Designing a nanobody against a putative quinol monooxygenase from Vibrio

The target was a putative quinol monooxygenase from an unclassified Vibrio: MANLTILAKIEAKPGQSEFVKQEVLKLVTPSRQDEGCIEYRLQADNNNDGLFVMFEVWQSSEMLKKHMETEHFQAFVKNTEGKIEPLVVNEMTELA

The starting nanobody, numbered sequentially along its chain, was: EVQLVESGGGLVQAGGSLRLSCVASGINLDFRLAAWYRQPPGNERDWVATIAVSGAIYADSVKGRFTVSRDNAKNTLYLQMNSLEPEDTATYYCWDAMSSIWGQGTLVTVSS

Co-folded model of the target and the binder:
Amino acid sequence: MANLTILAKIEAKPGQSEFVKQEVLKLVTPSRQDEGCIEYRLQADNNNDGLFVMFEVWQSSEMLKKHMETEHFQAFVKNTEGKIEPLVVNEMTELA
Amino acid sequence: EVQLVESGGGLVQAGGSLRLSCVASGINLDFRLAAWYRQPPGNERDWVATIAVSGAIYADSVKGRFTVSRDNAKNTLYLQMNSLEPEDTATYYCWDAMSSIWGQGTLVTVSS
Repeated sequence: MANLTILAKIEAKPGQSEFVKQEVLKLVTPSRQDEGCIEYRLQADNNNDGLFVMFEVWQSSEMLKKHMETEHFQAFVKNTEGKIEPLVVNEMTELA
Repeated sequence: EVQLVESGGGLVQAGGSLRLSCVASGINLDFRLAAWYRQPPGNERDWVATIAVSGAIYADSVKGRFTVSRDNAKNTLYLQMNSLEPEDTATYYCWDAMSSIWGQGTLVTVSS
């Protein structure tokens, strides 16, 4: 089966950019160790210091499902409660 | 077309219980990252709870009183609200992160 590409948009509410940045940075190393993780790379928007995008590649949707069950993912959600806009997660197929 | 329809809101006395439903069409909620938000009158939308595939995470203000659950056969997300307080008065919204869709909301009013 083809790999699953994910773009997850994380947008901090006003005044929360640095806090949210530190929380998303904490996700990177443990997420790269999750089963089926091929890529997990954090991007910061050059014009909006509160806007981050996580570029992810997973071996399957089942591996993404397991990632969302991990303590590090659940801690991220809990710690950013009330400090981010609702998460946006795009599932994508690599075309090139 | 993806749609989320909330229902179950109403007037309830403090200390009471209410169960909200969010029925999805056009998507399967089974393995999606979904959430409940609420907007108190005259205030911004606040996060209430997130349900992932197997777990749920709650805002501190509702922890122990609110429970999210999922009924895969009905493609429905639930919010069970117990020990309601006047501060829980809000319009409640369902959110699906993967389709980026809000429902239209259901009003909960908690009287003292």

Every structure and effect here was computed, with outcomes judged from the predicted interface rather than measured.

The first mutant carried T50I, S54V and S100T, and what these changes did, basically, was reduce predicted binding. In the binder's CDR2, Thr50 had rested on the target's Val77, and Ser54 had hydrogen-bonded to its Glu69. Valine cannot make that bond, but the model could not place this mutant reliably, so the cause stayed uncertain.

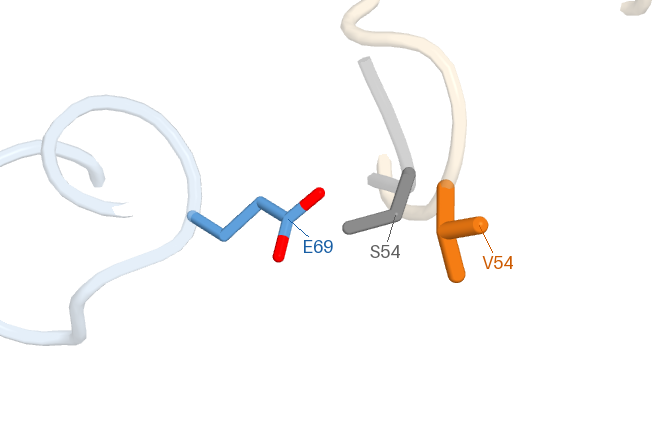
S54V is shown near Glu69, overlaid on the earlier pose, with the old side chain gray, the new one orange and target residues blue. These views use one predicted model apiece and draw its polar contacts as dashes; the description keeps to bonds found in a majority of the models.

Carrying I57T, A59L and S100G, the binder was expected to attach less firmly. Its Ile57 had lain across Gln74, Val77 and Lys78 of a target helix, while the other two positions were peripheral. Again there was no trustworthy pose to interpret.

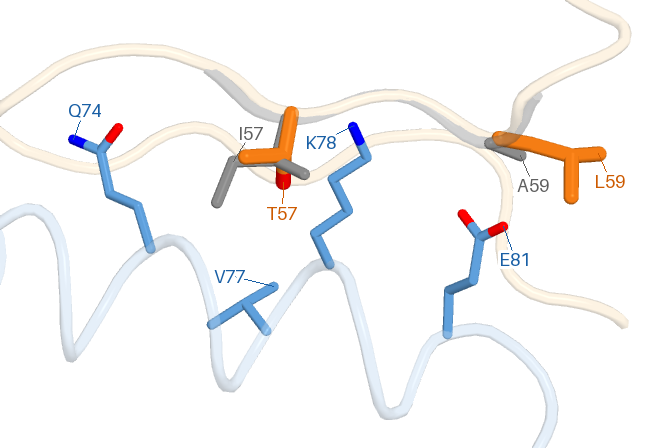
I57T and A59L are overlaid on the earlier pose beside the target's Gln74, Val77, Lys78 and Glu81.

In terms of predicted binding, F31S, A52V and I57T made the binder far superior to the start, and this became the working design. Its Ala52 had only grazed the target's Met68, whereas valine nestled against Met68, Phe73 and Val77 and hydrogen-bonded through its backbone to Gln74. Ser31 in CDR1 gained a hydrogen bond to the target's Lys65, and Thr57 kept only Lys78. Filling a greasy hollow plausibly helped, though the changes shared the credit.

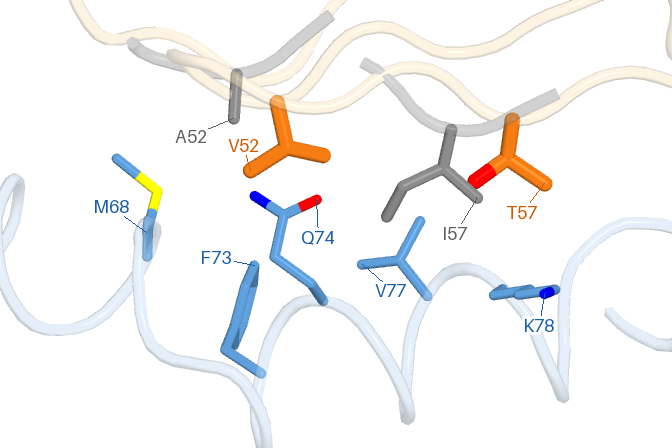
I57T and A52V are shown with the target's Met68, Phe73, Gln74, Val77 and Lys78.

What G55Y and M98F did was boost modelled binding, so both were carried forward. Where glycine had offered almost nothing, Tyr55 leaned on the target's Gln74 and hydrogen-bonded to the Met68 backbone. In CDR3, Met98 had touched the target's Val89, and phenylalanine also reached Leu64, Met68 and Glu91. The rings apparently outweighed the loss of Val52's backbone bond.

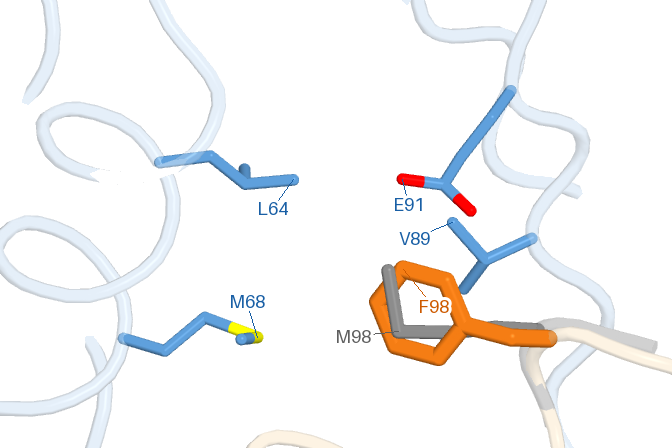
M98F is shown among the target's Leu64, Met68, Val89 and Glu91.

With S54R and Y55V, the binder was predicted to hold on less firmly. Arg54 turned a hydrogen bond with the target's Glu69 into a salt bridge, which sounds attractive. But Val55, though still against Gln74, lost the bond to Met68, and an exposed salt bridge may have been poor compensation.

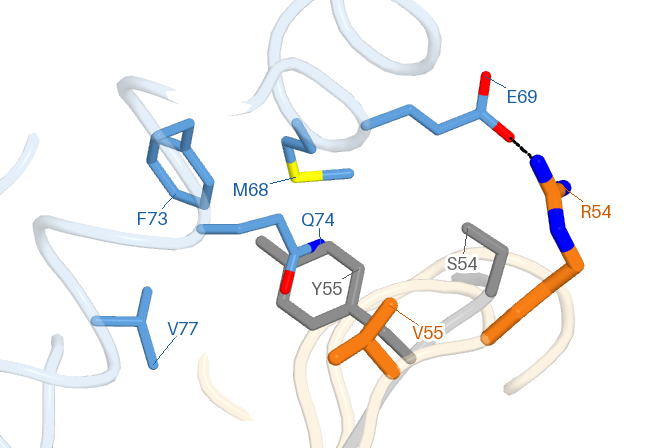
Y55V and S54R are shown with the target's Met68, Glu69, Phe73, Gln74 and Val77.

As a computed binder, the mutant with T57A and F98D was far inferior to the working design. Ala57 let go of the target's Lys78. Asp98 found hydrogen bonds to the target's Asn90 and Glu91, but gave up the ring's hydrophobic contacts and put a negative charge beside that same glutamate, probably a bad trade.

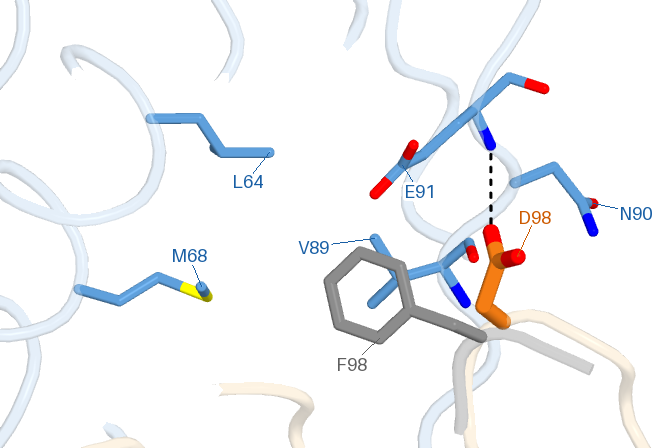
F98D is shown with the target's Leu64, Met68, Val89, Asn90 and Glu91.

What W95V, F98I and S100I did, all in CDR3, was sharply reduce predicted binding. Trp95 had covered the target's Pro86 and Val88 and hydrogen-bonded to the Leu87 backbone, whereas valine just brushed Pro86. Ile98 fell short of Leu64 and Met68, and Ile100's new contact with Val88 did not make up the difference. Being hydrophobic was apparently insufficient without reach.

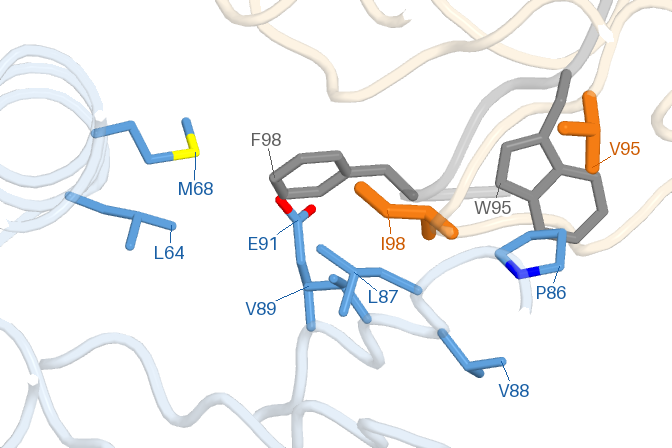
F98I and W95V are shown with the target's Leu64, Met68, Pro86 through Val89, and Glu91.

Carrying S31N, Y55G and S100N, the binder was expected to attach more weakly. Asn31 hydrogen-bonded to the target's Lys65 and Asn100 settled against Val88, both gains on paper. Going back to Gly55, however, removed the Met68 bond and most of the contact with Gln74, the likeliest cost.

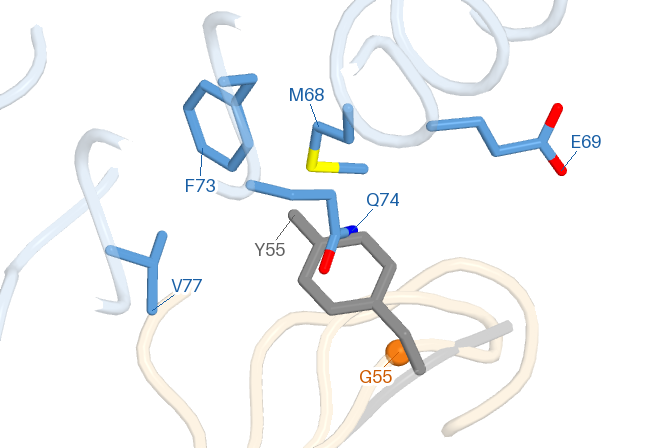
Y55G is shown with the target's Met68, Glu69, Phe73, Gln74 and Val77.

Y55L and T57V made the binder inferior to the working design in the prediction. Val57 touched the target's Lys78 as threonine had, and Leu55 reached both Gln74 and Lys78, but without the bond to Met68. That suggests tyrosine's hydroxyl mattered as well as its bulk.

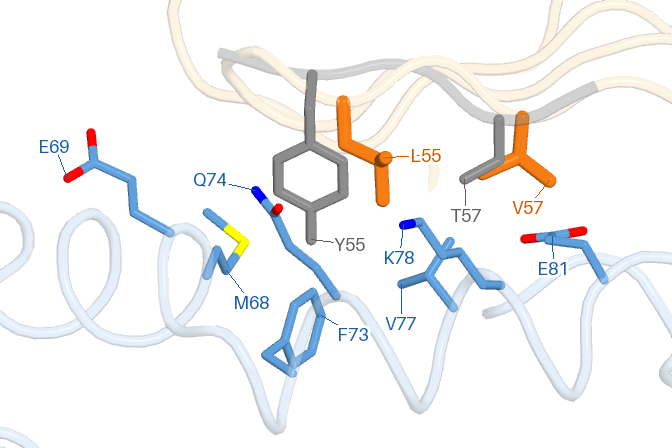
Y55L and T57V are shown with the target's Met68, Glu69, Phe73, Gln74, Val77, Lys78 and Glu81.

What W95G and F98D did was greatly reduce expected binding. The binder lost the rings that had covered the target's Pro86 and Val88 on one side and Leu64, Met68 and Val89 on the other. No dependable pose emerged, consistent with those rings anchoring CDR3.

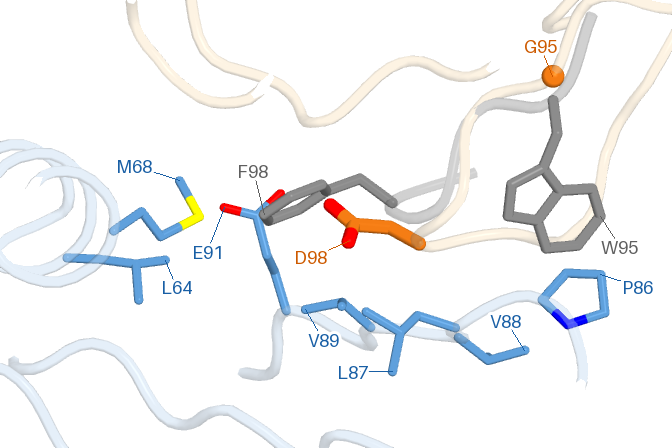
F98D and W95G are overlaid on the earlier pose with the target's Leu64, Met68, Pro86 through Val89, and Glu91.

With S31Y, R32L and W95F, the binder was predicted to attach about as firmly as before, and the working design stayed. Tyr31 lay against the target's Lys65, while Leu32, like the arginine, hardly engaged. Phe95 kept Pro86 but lost Val88 and the Leu87 bond. So a ring on Pro86 may have been enough, unless the CDR1 changes masked a loss.

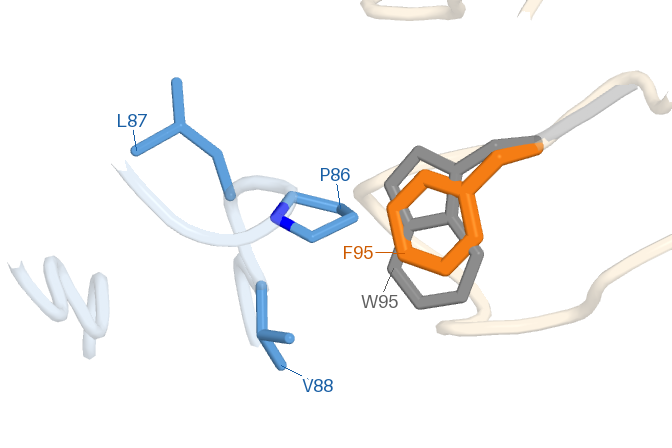
W95F is shown with the target's Pro86, Leu87 and Val88.

In terms of modelled binding, S31V and S54D left the binder behind the working design. Val31 made contact with the target's Lys65, but Asp54 lost serine's bond to Glu69, perhaps because the two acids repelled. Next door, the binder's Val53 and Tyr55 both lost their hold on the target's Met68.

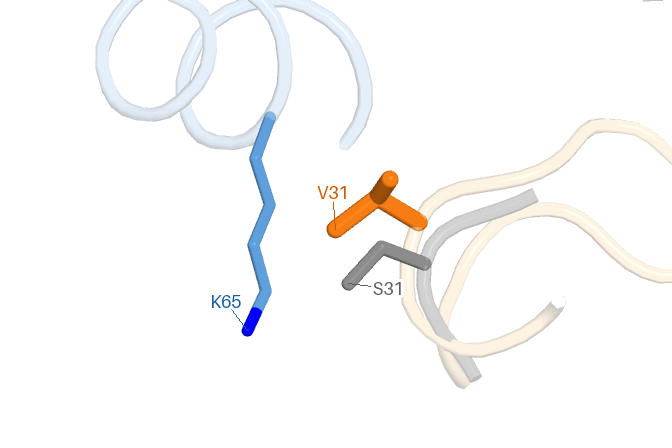
S31V is shown beside the target's Lys65.

What L33D and V53T did was cut predicted binding severely. The binder's Leu33 had sat against the target's Phe73 and Leu87, and its Val53 against Lys65, Met68 and Glu69. The new pose was unreliable, but burying a charge and a hydroxyl in place of those nonpolar groups would presumably be costly.

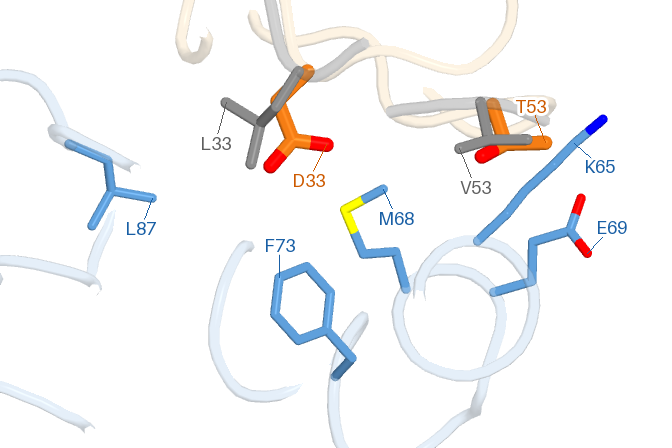
L33D and V53T are overlaid on the earlier pose with the target's Lys65, Met68, Glu69, Phe73 and Leu87.

Carrying R32H and A56S, the binder was expected to attach more firmly, and this became the working design. Arg32 had only skimmed the target's Glu91, and neither new residue touched the target consistently. The binder's Leu33 even lost Leu87, and its Thr57 lost Lys78. The contacts do not explain this gain.

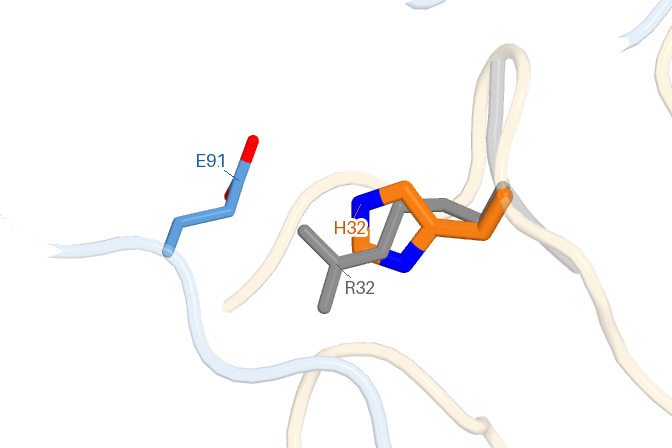
R32H is shown with the target's Glu91.

S31A and A97H made the binder inferior to that design in computed binding. Ala31 still met the target's Lys65, and His97 kept alanine's contact with Leu87 and its backbone pairing with Val89. Histidine may have crowded the strand, but the contacts gave no clear reason.

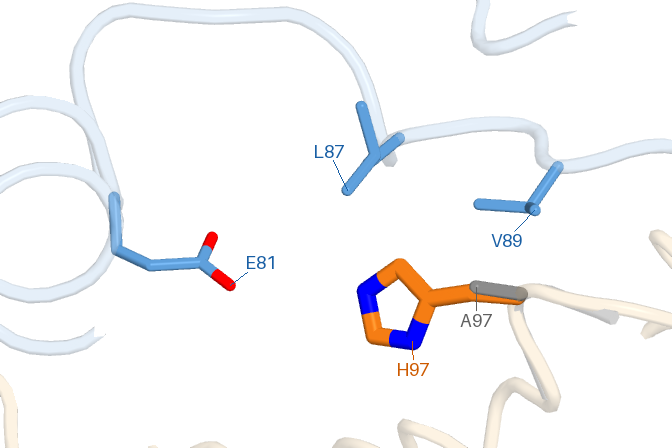
A97H is shown with the target's Glu81, Leu87 and Val89.

What F98D and S100F did was lower predicted binding drastically, leaving no credible pose. Ser100 had been at the fringe of the target's Val88 and Val89, and a ring there did not rescue the loss of Phe98. Every mutant with Asp98 had fared much worse, whatever accompanied it.

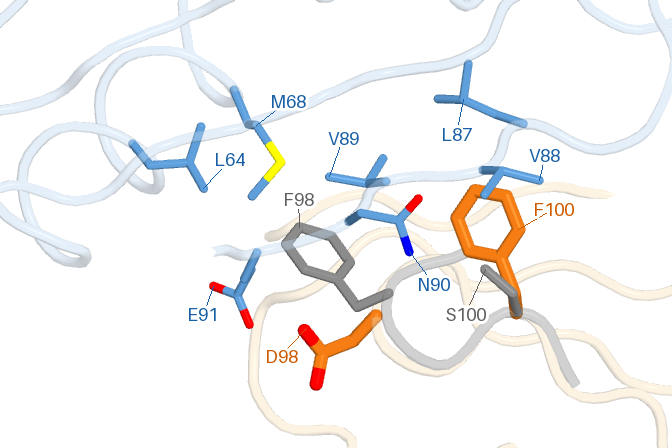
F98D and S100F are overlaid on the earlier pose with the target's Leu64, Met68 and Leu87 through Glu91.

With L33R, V52D and Y55K, the binder was expected to attach far less firmly. Charges replaced the side chains that had met the target's Phe73, Val77 and Gln74, and the tyrosine's bond to Met68 was given up. The model found no convincing placement, probably because this largely nonpolar face accommodates charge poorly.

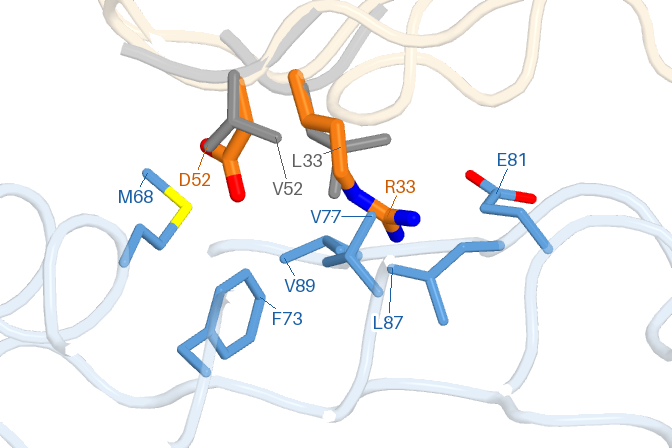
L33R and V52D are overlaid on the earlier pose with the target's Met68, Phe73, Val77, Glu81, Leu87 and Val89.

The best design overall therefore carried F31S, R32H, A52V, G55Y, A56S, I57T and M98F. It was predicted to bind far better than the start, with a confidently modelled interface.

Its sequence was: EVQLVESGGGLVQAGGSLRLSCVASGINLDSHLAAWYRQPPGNERDWVATIVVSYSTYADSVKGRFTVSRDNAKNTLYLQMNSLEPEDTATYYCWDAFSSIWGQGTLVTVSS

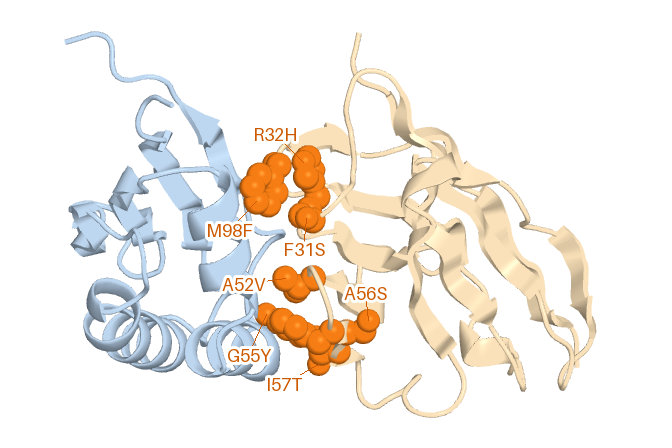
The final complex is shown with the target pale blue, the binder pale orange and the side chains that differ from the start as orange spheres.

So what did this target want? Along its strand and the adjoining loop, the predictions favored aromatic side chains in the binder: Phe98 reaching Leu64, Met68 and Val89, and tryptophan, or possibly phenylalanine, at 95 over Pro86. Between them, the small Ala97 paired its backbone with the target's Val89. Against the target's helices, they favored nonpolar Leu33, Val52 and Val53, with Tyr55 supplying both a ring and a hydrogen bond. From the binder's framework, Tyr37 and Trp102 flanked the target's Pro86, while Trp47 joined CDR2's Thr50 at Glu81.

Since the changes always came in groups, these preferences are inferences. Still, the predictions argued against charges at binder positions 33, 52 and 98, against acids facing the target's Glu69 or Glu91, and against replacing the rings at 55, 95 and 98 with smaller aliphatic side chains.